Antibody Fv design against Csx20

The target is Csx20, a CRISPR-associated protein from Polaribacter; the sequence used may be one domain of it.

Target sequence: MKKKVFVLFSHNLVEDQIVELKTTYKVTDIVRLPVELQNLWGNIPPEPKDIVAIIAPIKKWLIAEASISDFVIVQGDFGVTFNIINWCLEQDFIPIYATSKRVHEEEYLPDGSIKISKNFKHVQFRKYQK

Starting Fv: VH: EVQLQESGPSLVKPSQTLSLTCSVTGDSVSRYRWSWIRKFPGNKLEYMGYITGRGRTLYHPSLKSRISITRDTSKNQYYLQLNSVTTEDTATYYCASNRPDVWGAGTTVTVSS VL: DIVLTQSPATLSVTPGDSVSLSCRASQSVEFFLHWYQQKSHESPRLLIKYAKQLLSGIPSRFSGSGSGTDFTLSINSVETEDFGMYFCQQLYSFPFTFGGGTKLEIK

Folding the sequences together gives this model.
Amino acid sequence: MKKKVFVLFSHNLVEDQIVELKTTYKVTDIVRLPVELQNLWGNIPPEPKDIVAIIAPIKKWLIAEASISDFVIVQGDFGVTFNIINWCLEQDFIPIYATSKRVHEEEYLPDGSIKISKNFKHVQFRKYQK
Amino acid sequence: EVQLQESGPSLVKPSQTLSLTCSVTGDSVSRYRWSWIRKFPGNKLEYMGYITGRGRTLYHPSLKSRISITRDTSKNQYYLQLNSVTTEDTATYYCASNRPDVWGAGTTVTVSS
Amino acid sequence: DIVLTQSPATLSVTPGDSVSLSCRASQSVEFFLHWYQQKSHESPRLLIKYAKQLLSGIPSRFSGSGSGTDFTLSINSVETEDFGMYFCQQLYSFPFTFGGGTKLEIK
């Protein structure tokens, strides 16, 4: 069976993440939010007490596009993420998230100087657990 | 590549049951949302209903008393049954998928005495 | 039911012309609107999802715009293979209704 991953995420996926999705999770398609929903995901309004109606279009899109056992990367606003995770489990979608670790890198530049940087490196995707 | 093909009678008498088969190749009928859509003379399209990979159905309210959509995962097929047809059910019937977004070739059904 | 009104009913053009087809919904469907093409003796072919998302394999001369109640399908420089029927469909609320169609024909 061909599986897709739907990306509810505020950042672009990096190469390591794409490789894991295609090799370990055997995903054939990586599906990003339509621009309207990406804008919503990145800009959940802080004023309303109730978010259910606000995020309903995301659920409607997932119902239309996703199938049983497809993956959904869910990382964003804490309340919205919690709601979407529980809803995904009800739909037999598999909610996952990316883990990373901080790494310290040194680079020798052509002028003989050393560049020190702190970066986050992808480690793995992990299923949300109860 | 996913392909859909409708099959069934081209002529049905009024008051009888219209039964159509959609044969699916290239992927499993158990995964996606599978629809029946019909096009009346005069180019009016009607979304009749669907069945999900888990077997849940949703039917157009005007058809709910007469329509049944079922599937057979072992044959990789899904079906339309429309009871008590009238001449107003004369149309081209399509099976369709939301994933991939593909339609069958369509089958024309005439309801006539 | 949500009614979709397409206009014009018929649009006669010469290859090379640029055209716009309208779909107006009786209530907001947000961006949950698809555009289909149907040529004579063929099944409908999905061109655009969610108002603006051009499907893979569809020529870039096709584009979609709009949200809410007013939607437009645009074809820049119509080619001979573009003649046929065009339908919009809303997927906001079941039943997922279609517009009455616009026939694009050679002048």

The site takes in helical residues E36, L37, P57, K60, W61, I63 to E65 and Q91, strand residue K4, and loop residues M1 to K3, P34, S67 to D70 and D92. Target residues have no prefix, while the binder's heavy and light chains are marked H: and L:. Numbering is sequential along each chain, not by an antibody scheme.

All structures and outcomes here are model predictions, and none comes from experiment. Each trial makes a mutation in the template, the best design so far, and is compared with it.

Trial 1 makes L:L91I in CDR-L3, where the leucine only grazes K60. The mutation is computed to be favorable and enters the template. Isoleucine keeps the light touch on K60 and adds one on A64. Branching closer to the backbone may suit this space better, though such faint contacts explain little.

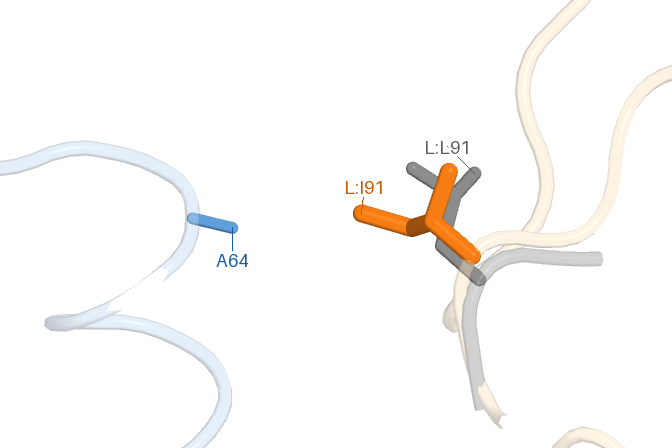
Close-up of L:L91I with A64, showing the old side chain in gray, the new one in orange and the target in blue. Dashes in these pictures mark polar contacts in a single prediction; only those that persist from model to model count as bonds in the text.

Trial 2 tests L:Y50H in CDR-L2. The tyrosine rests against W61 and E65 and hydrogen-bonds to E65. Histidine is computed to be strongly unfavorable, so tyrosine stays. The variant cannot be placed on the target with confidence, leaving its contacts unknown. A smaller, more polar ring probably cannot both cover the tryptophan and reach the glutamate as tyrosine does.

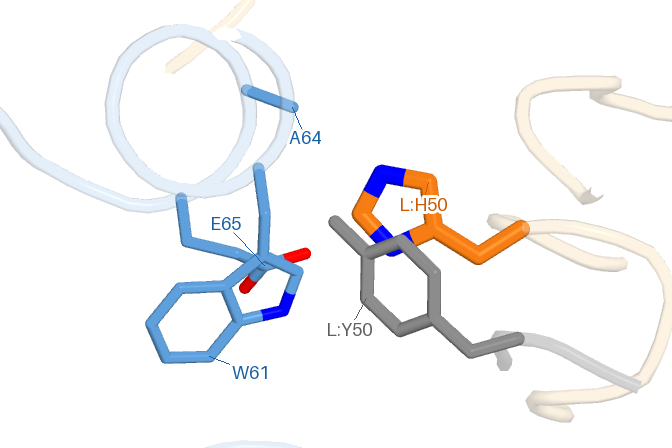
L:Y50H with target residues W61, A64 and E65.

In trial 3, L:I91A replaces the isoleucine that brushes K60 and A64. The result is computed to be unfavorable, and the template keeps isoleucine. Alanine still just reaches K60 but loses A64. Together with trial 1, this suggests that both the bulk and the shape of this nonpolar side chain count.

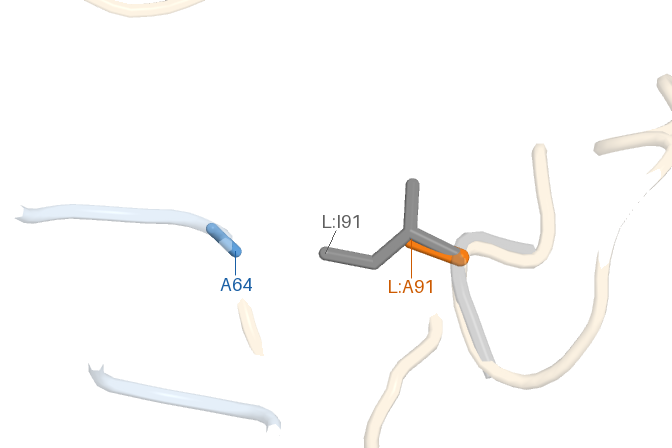
L:I91A beside target residue A64.

Trial 4 is L:F31Y in CDR-L1, where phenylalanine lies across P34, E36 and L37. The added hydroxyl is computed to be unfavorable by a wide margin and is not kept. Tyrosine packs against E36 alone. The proline and leucine form a nonpolar patch that likely has no room or partner for a hydroxyl, forcing the ring away.

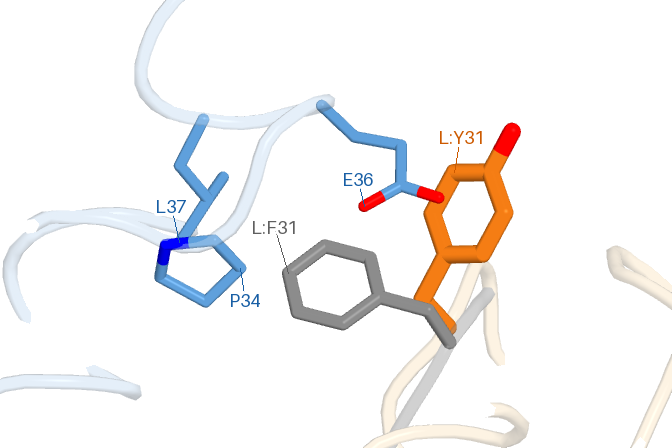
L:F31Y with target residues P34, E36 and L37.

Trial 5, L:K49V, changes a framework lysine that forms a salt bridge with E65. It is computed to be neutral, and the template is unchanged. Valine makes no lasting target contact, but H:R99 gives up K4 and D70 to pack against E65 and pair with its charge. That replacement may offset the lost bridge.

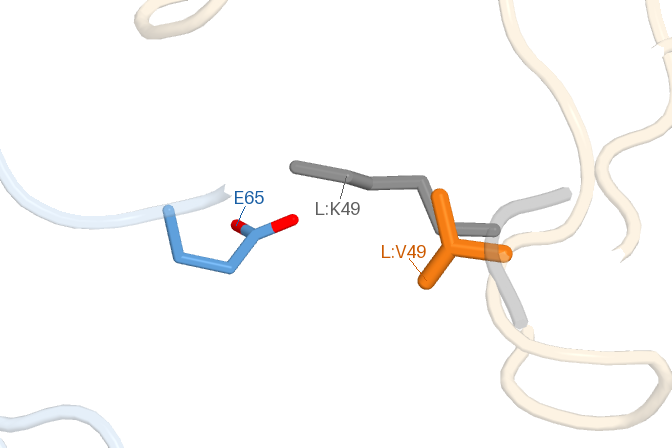
L:K49V near target residue E65.

Trial 6 introduces L:Y92K in CDR-L3. The tyrosine packs against K60 and also makes a backbone hydrogen bond with it. This swap is computed to be highly unfavorable and is dropped. Lysine retains both kinds of contact, so their presence alone does not explain the result. Plausibly, an aromatic ring is a good neighbor for the long cationic side chain of K60, whereas another lysine repels it.

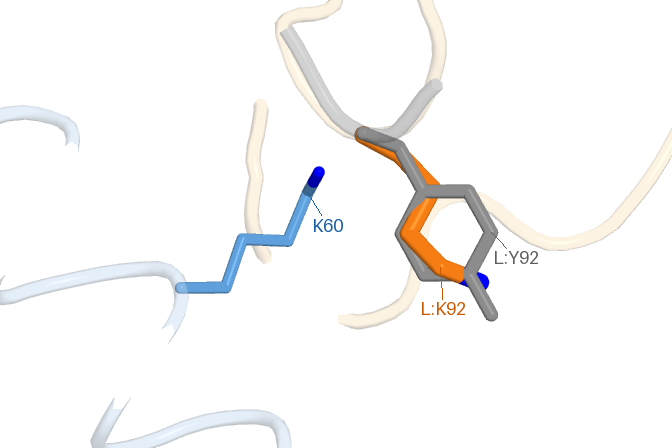
L:Y92K with target residue K60.

Trial 7 makes H:G53K in CDR-H2, at a glycine in marginal contact with I68. Lysine is computed to be unfavorable here, so glycine remains. The new side chain packs on I68, while its neighbor H:R54 leaves I68 and hydrogen-bonds to the E90 backbone; H:R99 also gains packing on E65. The lysine seems to displace an existing contact, and it may strain a loop that relies on glycine's flexibility.

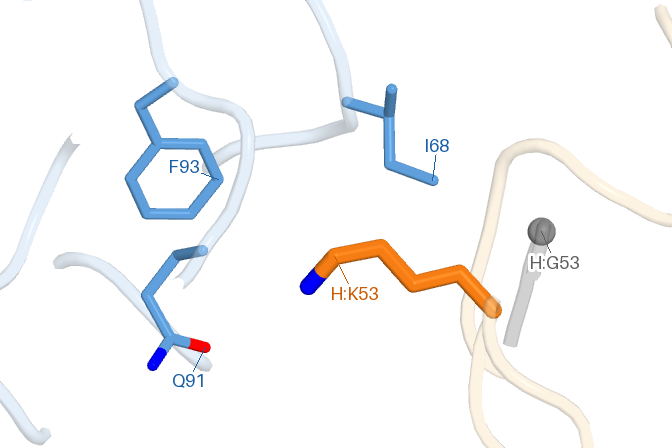
H:G53K with target residues I68, Q91 and F93.

Trial 8 tests H:Y32H in CDR-H1, where tyrosine sits against S67. The change is computed to be favorable and is carried forward alongside L:L91I. Histidine preserves the packing and adds a hydrogen bond to S67. Its ring nitrogens lie closer to the backbone than tyrosine's hydroxyl, which probably suits a partner as short as serine.

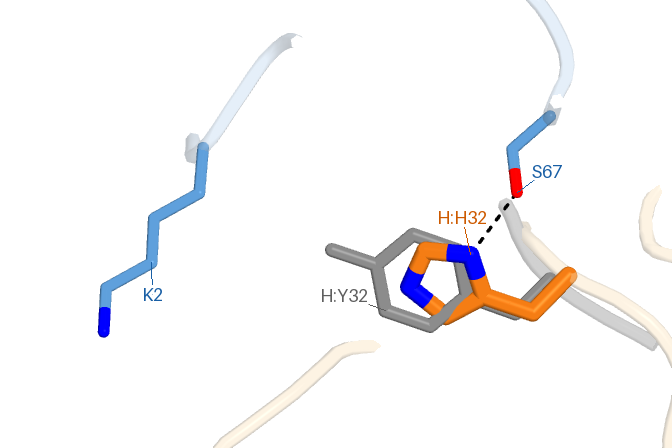
H:Y32H with target residues K2 and S67.

Trial 9 is H:R31T, also in CDR-H1. In the template this arginine packs on M1, hydrogen-bonds to the backbones of K2 and I68, and forms a salt bridge with D70. The mutation is computed to make little difference and is not adopted. Threonine keeps only the packing on M1. The lost polar contacts may be worth little because water competes for the same groups.

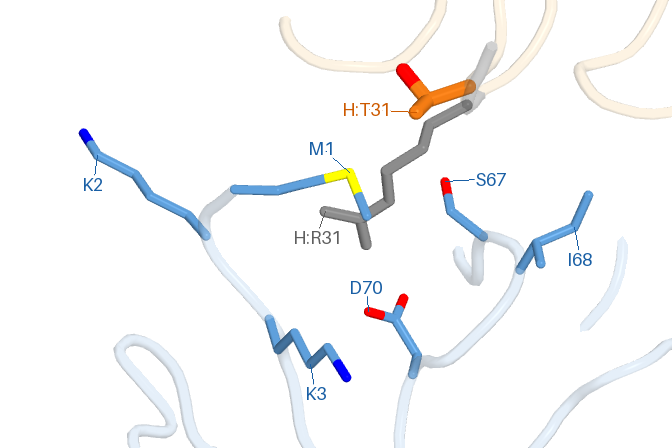
H:R31T with target residues M1, K2, K3, S67, I68 and D70.

In trial 10, L:F31E replaces the phenylalanine covering P34, E36 and L37. Glutamate is computed to be very unfavorable, and the template stands. No reliable binding arrangement emerges. A carboxylate would sit on nonpolar residues and next to the like charge of E36, which fits the earlier suggestion that this patch tolerates polar groups poorly.

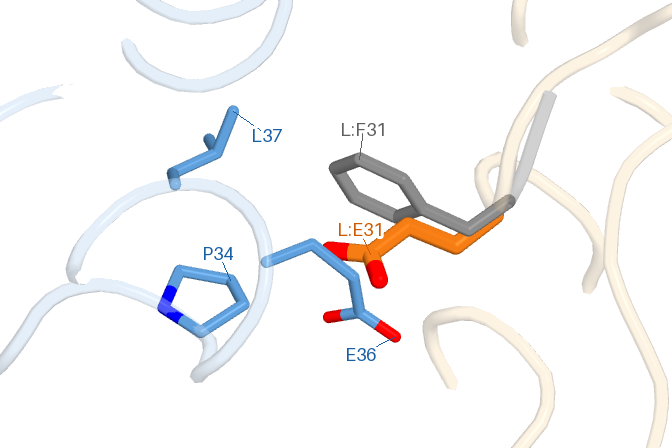
The L:F31E variant laid onto the earlier design's pose, with target residues P34, E36 and L37.

Trial 11 makes H:R99A in CDR-H3. The arginine hydrogen-bonds to the K2 backbone, bridges to D70, and packs against K4 despite their shared positive charge. Its removal is computed to be about neutral, and the template keeps arginine. Alanine only skims A64. H:N98 loses its hydrogen bond to the A64 backbone, and H:R54 gains one to the E90 backbone. Relief of the repulsion from K4 may balance the lost attractions.

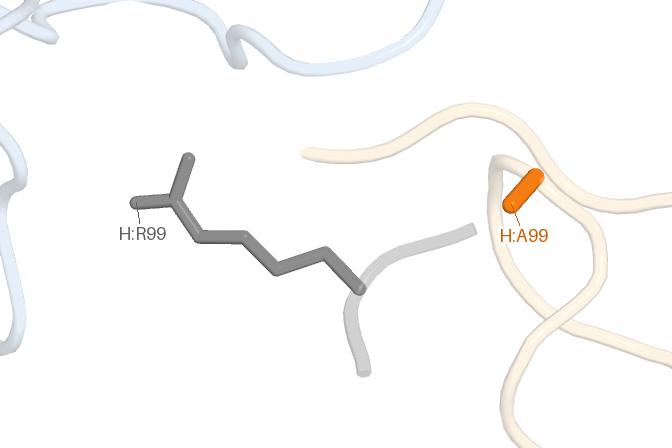
H:R99A, with the old binder laid onto the new pose and no target residue near enough to draw.

Trial 12, H:R99G, removes the whole of the same side chain from beside K2, K4 and D70. Again the outcome is computed to be neutral and nothing is carried forward. Glycine grazes A64, H:N98 loses its bond to A64, and H:R54 comes off I68, while H:E1 gains a salt bridge with K2. Both substitutions suggest that the arginine contributes little overall.

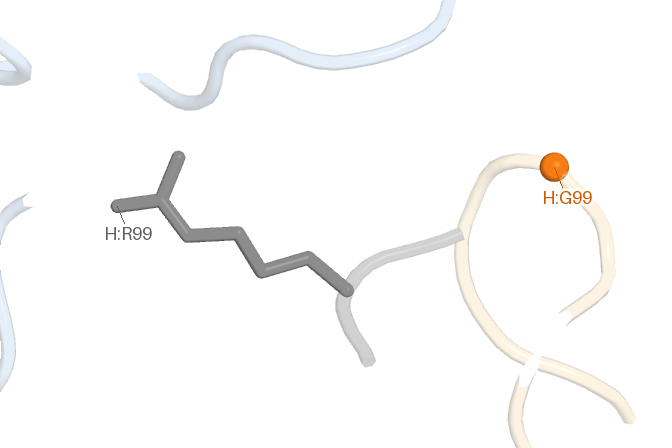
H:R99G, showing the old binder laid onto the new pose, with no target residue within drawing range.

Trial 13 tests H:R33F in CDR-H1, where arginine hydrogen-bonds to the backbone of I63. This is computed to be unfavorable, so arginine is retained. Phenylalanine packs on I63 and H:R31 gains packing on S67, but the H:N98 bond to A64 and the H:R99 bridge to D70 disappear. Since those two also vanish in the neutral H:R99 trials, the likelier cost is covering the I63 backbone with a ring that cannot hydrogen-bond to it.

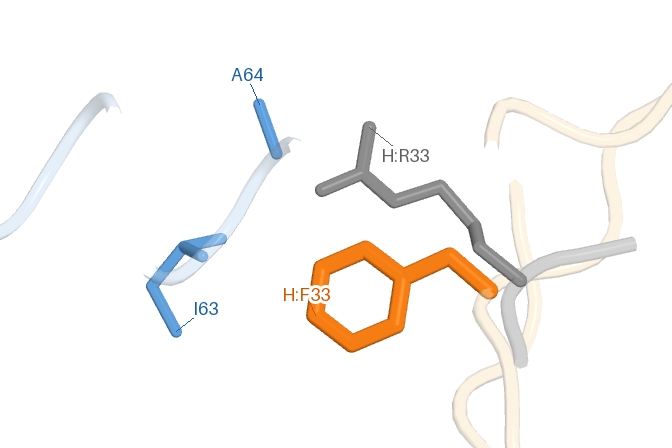
H:R33F with target residues I63 and A64.

Trial 14 is L:F31I, at the phenylalanine lying over P34, E36 and L37. Isoleucine is computed to be favorable and joins the template. It keeps all of that packing, and L:Y50 now reaches P34 as well, although H:D101 comes near the like charge of E65. With tyrosine and glutamate faring poorly, the patch appears to want a purely nonpolar side chain, and a more compact one may let L:Y50 settle closer.

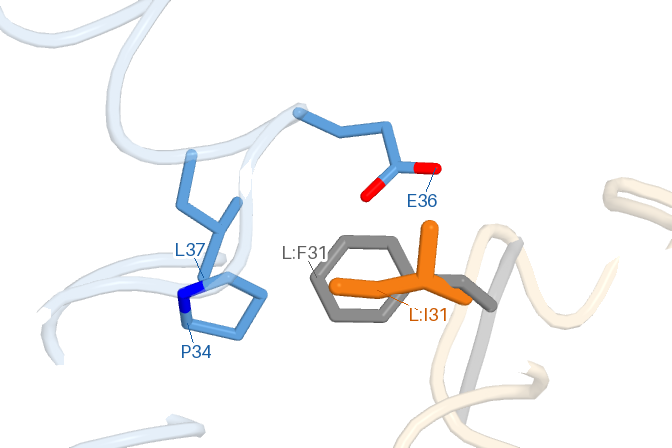
L:F31I with target residues P34, E36 and L37.

Trial 15 makes L:K52R in CDR-L2, where lysine forms a salt bridge with E36. The exchange is computed to be essentially neutral, and lysine stays. Arginine makes the same bridge, and H:D101 is no longer close to E65. Either positive side chain seems to serve E36 about equally.

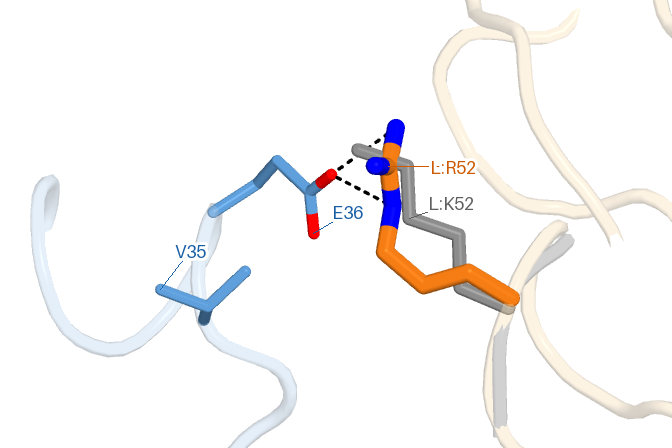
L:K52R with target residues V35 and E36.

In trial 16, L:F32L changes the CDR-L1 phenylalanine that packs against P57, K60 and W61. The mutation is computed to be unfavorable and is set aside. Leucine holds only K60, with L:E30 picking up contact with P57. A broad, flat ring is probably needed to span the proline and tryptophan along this helix.

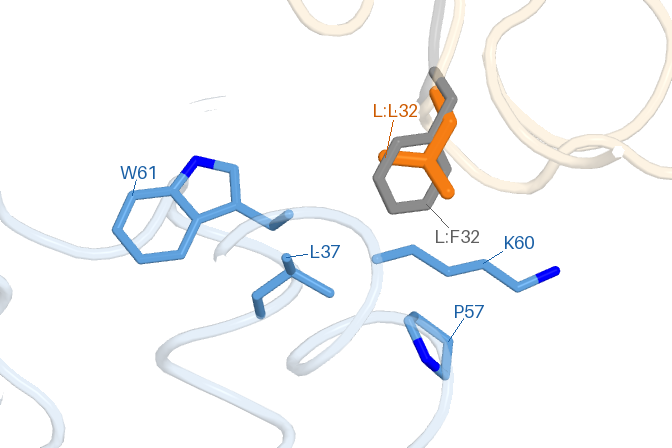
L:F32L with target residues L37, P57, K60 and W61.

Trial 17 tests H:R56M in CDR-H2, at an arginine that scarcely reaches Q91. Methionine is computed to leave things much as they were and is not taken up. It has no persistent target contact, while H:R54 adds packing on D92. This position likely lies too far out to matter much.

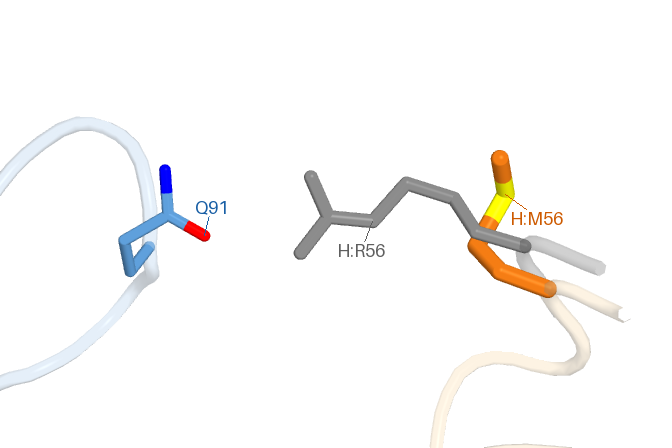
H:R56M near target residue Q91.

The best design overall carries L:L91I, H:Y32H and L:F31I. It is computed to be far more favorable than the start, and its interface is predicted with confidence.

Final Fv: VH: EVQLQESGPSLVKPSQTLSLTCSVTGDSVSRHRWSWIRKFPGNKLEYMGYITGRGRTLYHPSLKSRISITRDTSKNQYYLQLNSVTTEDTATYYCASNRPDVWGAGTTVTVSS VL: DIVLTQSPATLSVTPGDSVSLSCRASQSVEIFLHWYQQKSHESPRLLIKYAKQLLSGIPSRFSGSGSGTDFTLSINSVETEDFGMYFCQQIYSFPFTFGGGTKLEIK

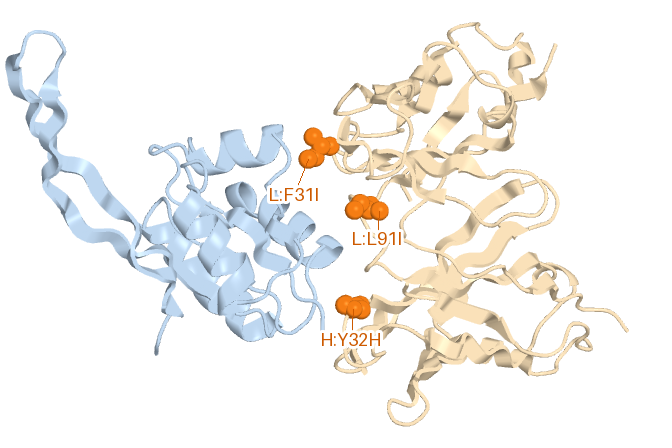
The whole final complex, with the target in pale blue, the binder in pale orange and side chains that differ from the start as orange spheres.

The predictions favor a binder that fits its light chain closely to the target's helical surface and the nearby P34. They call for a compact nonpolar residue at L:31 over P34 and L37, phenylalanine at L:32 across P57, K60 and W61, and tyrosine at L:50 against W61 and E65. Near K60, they prefer isoleucine at L:91 and tyrosine at L:92. On the heavy chain, they favor histidine at H:32 to hydrogen-bond with S67, arginine at H:33 for the I63 backbone, and glycine at H:53 beside I68.

Several charged positions are more forgiving: H:R31, H:R56, H:R99 and L:K49 can each be replaced singly with little predicted change, and L:52 accepts lysine or arginine opposite E36. The modelled liabilities to avoid are polar or acidic groups at L:31, a positive charge at L:92, smaller side chains at L:32, L:50 or L:91, loss of the hydrogen-bond donor at H:33, and a long side chain at H:53.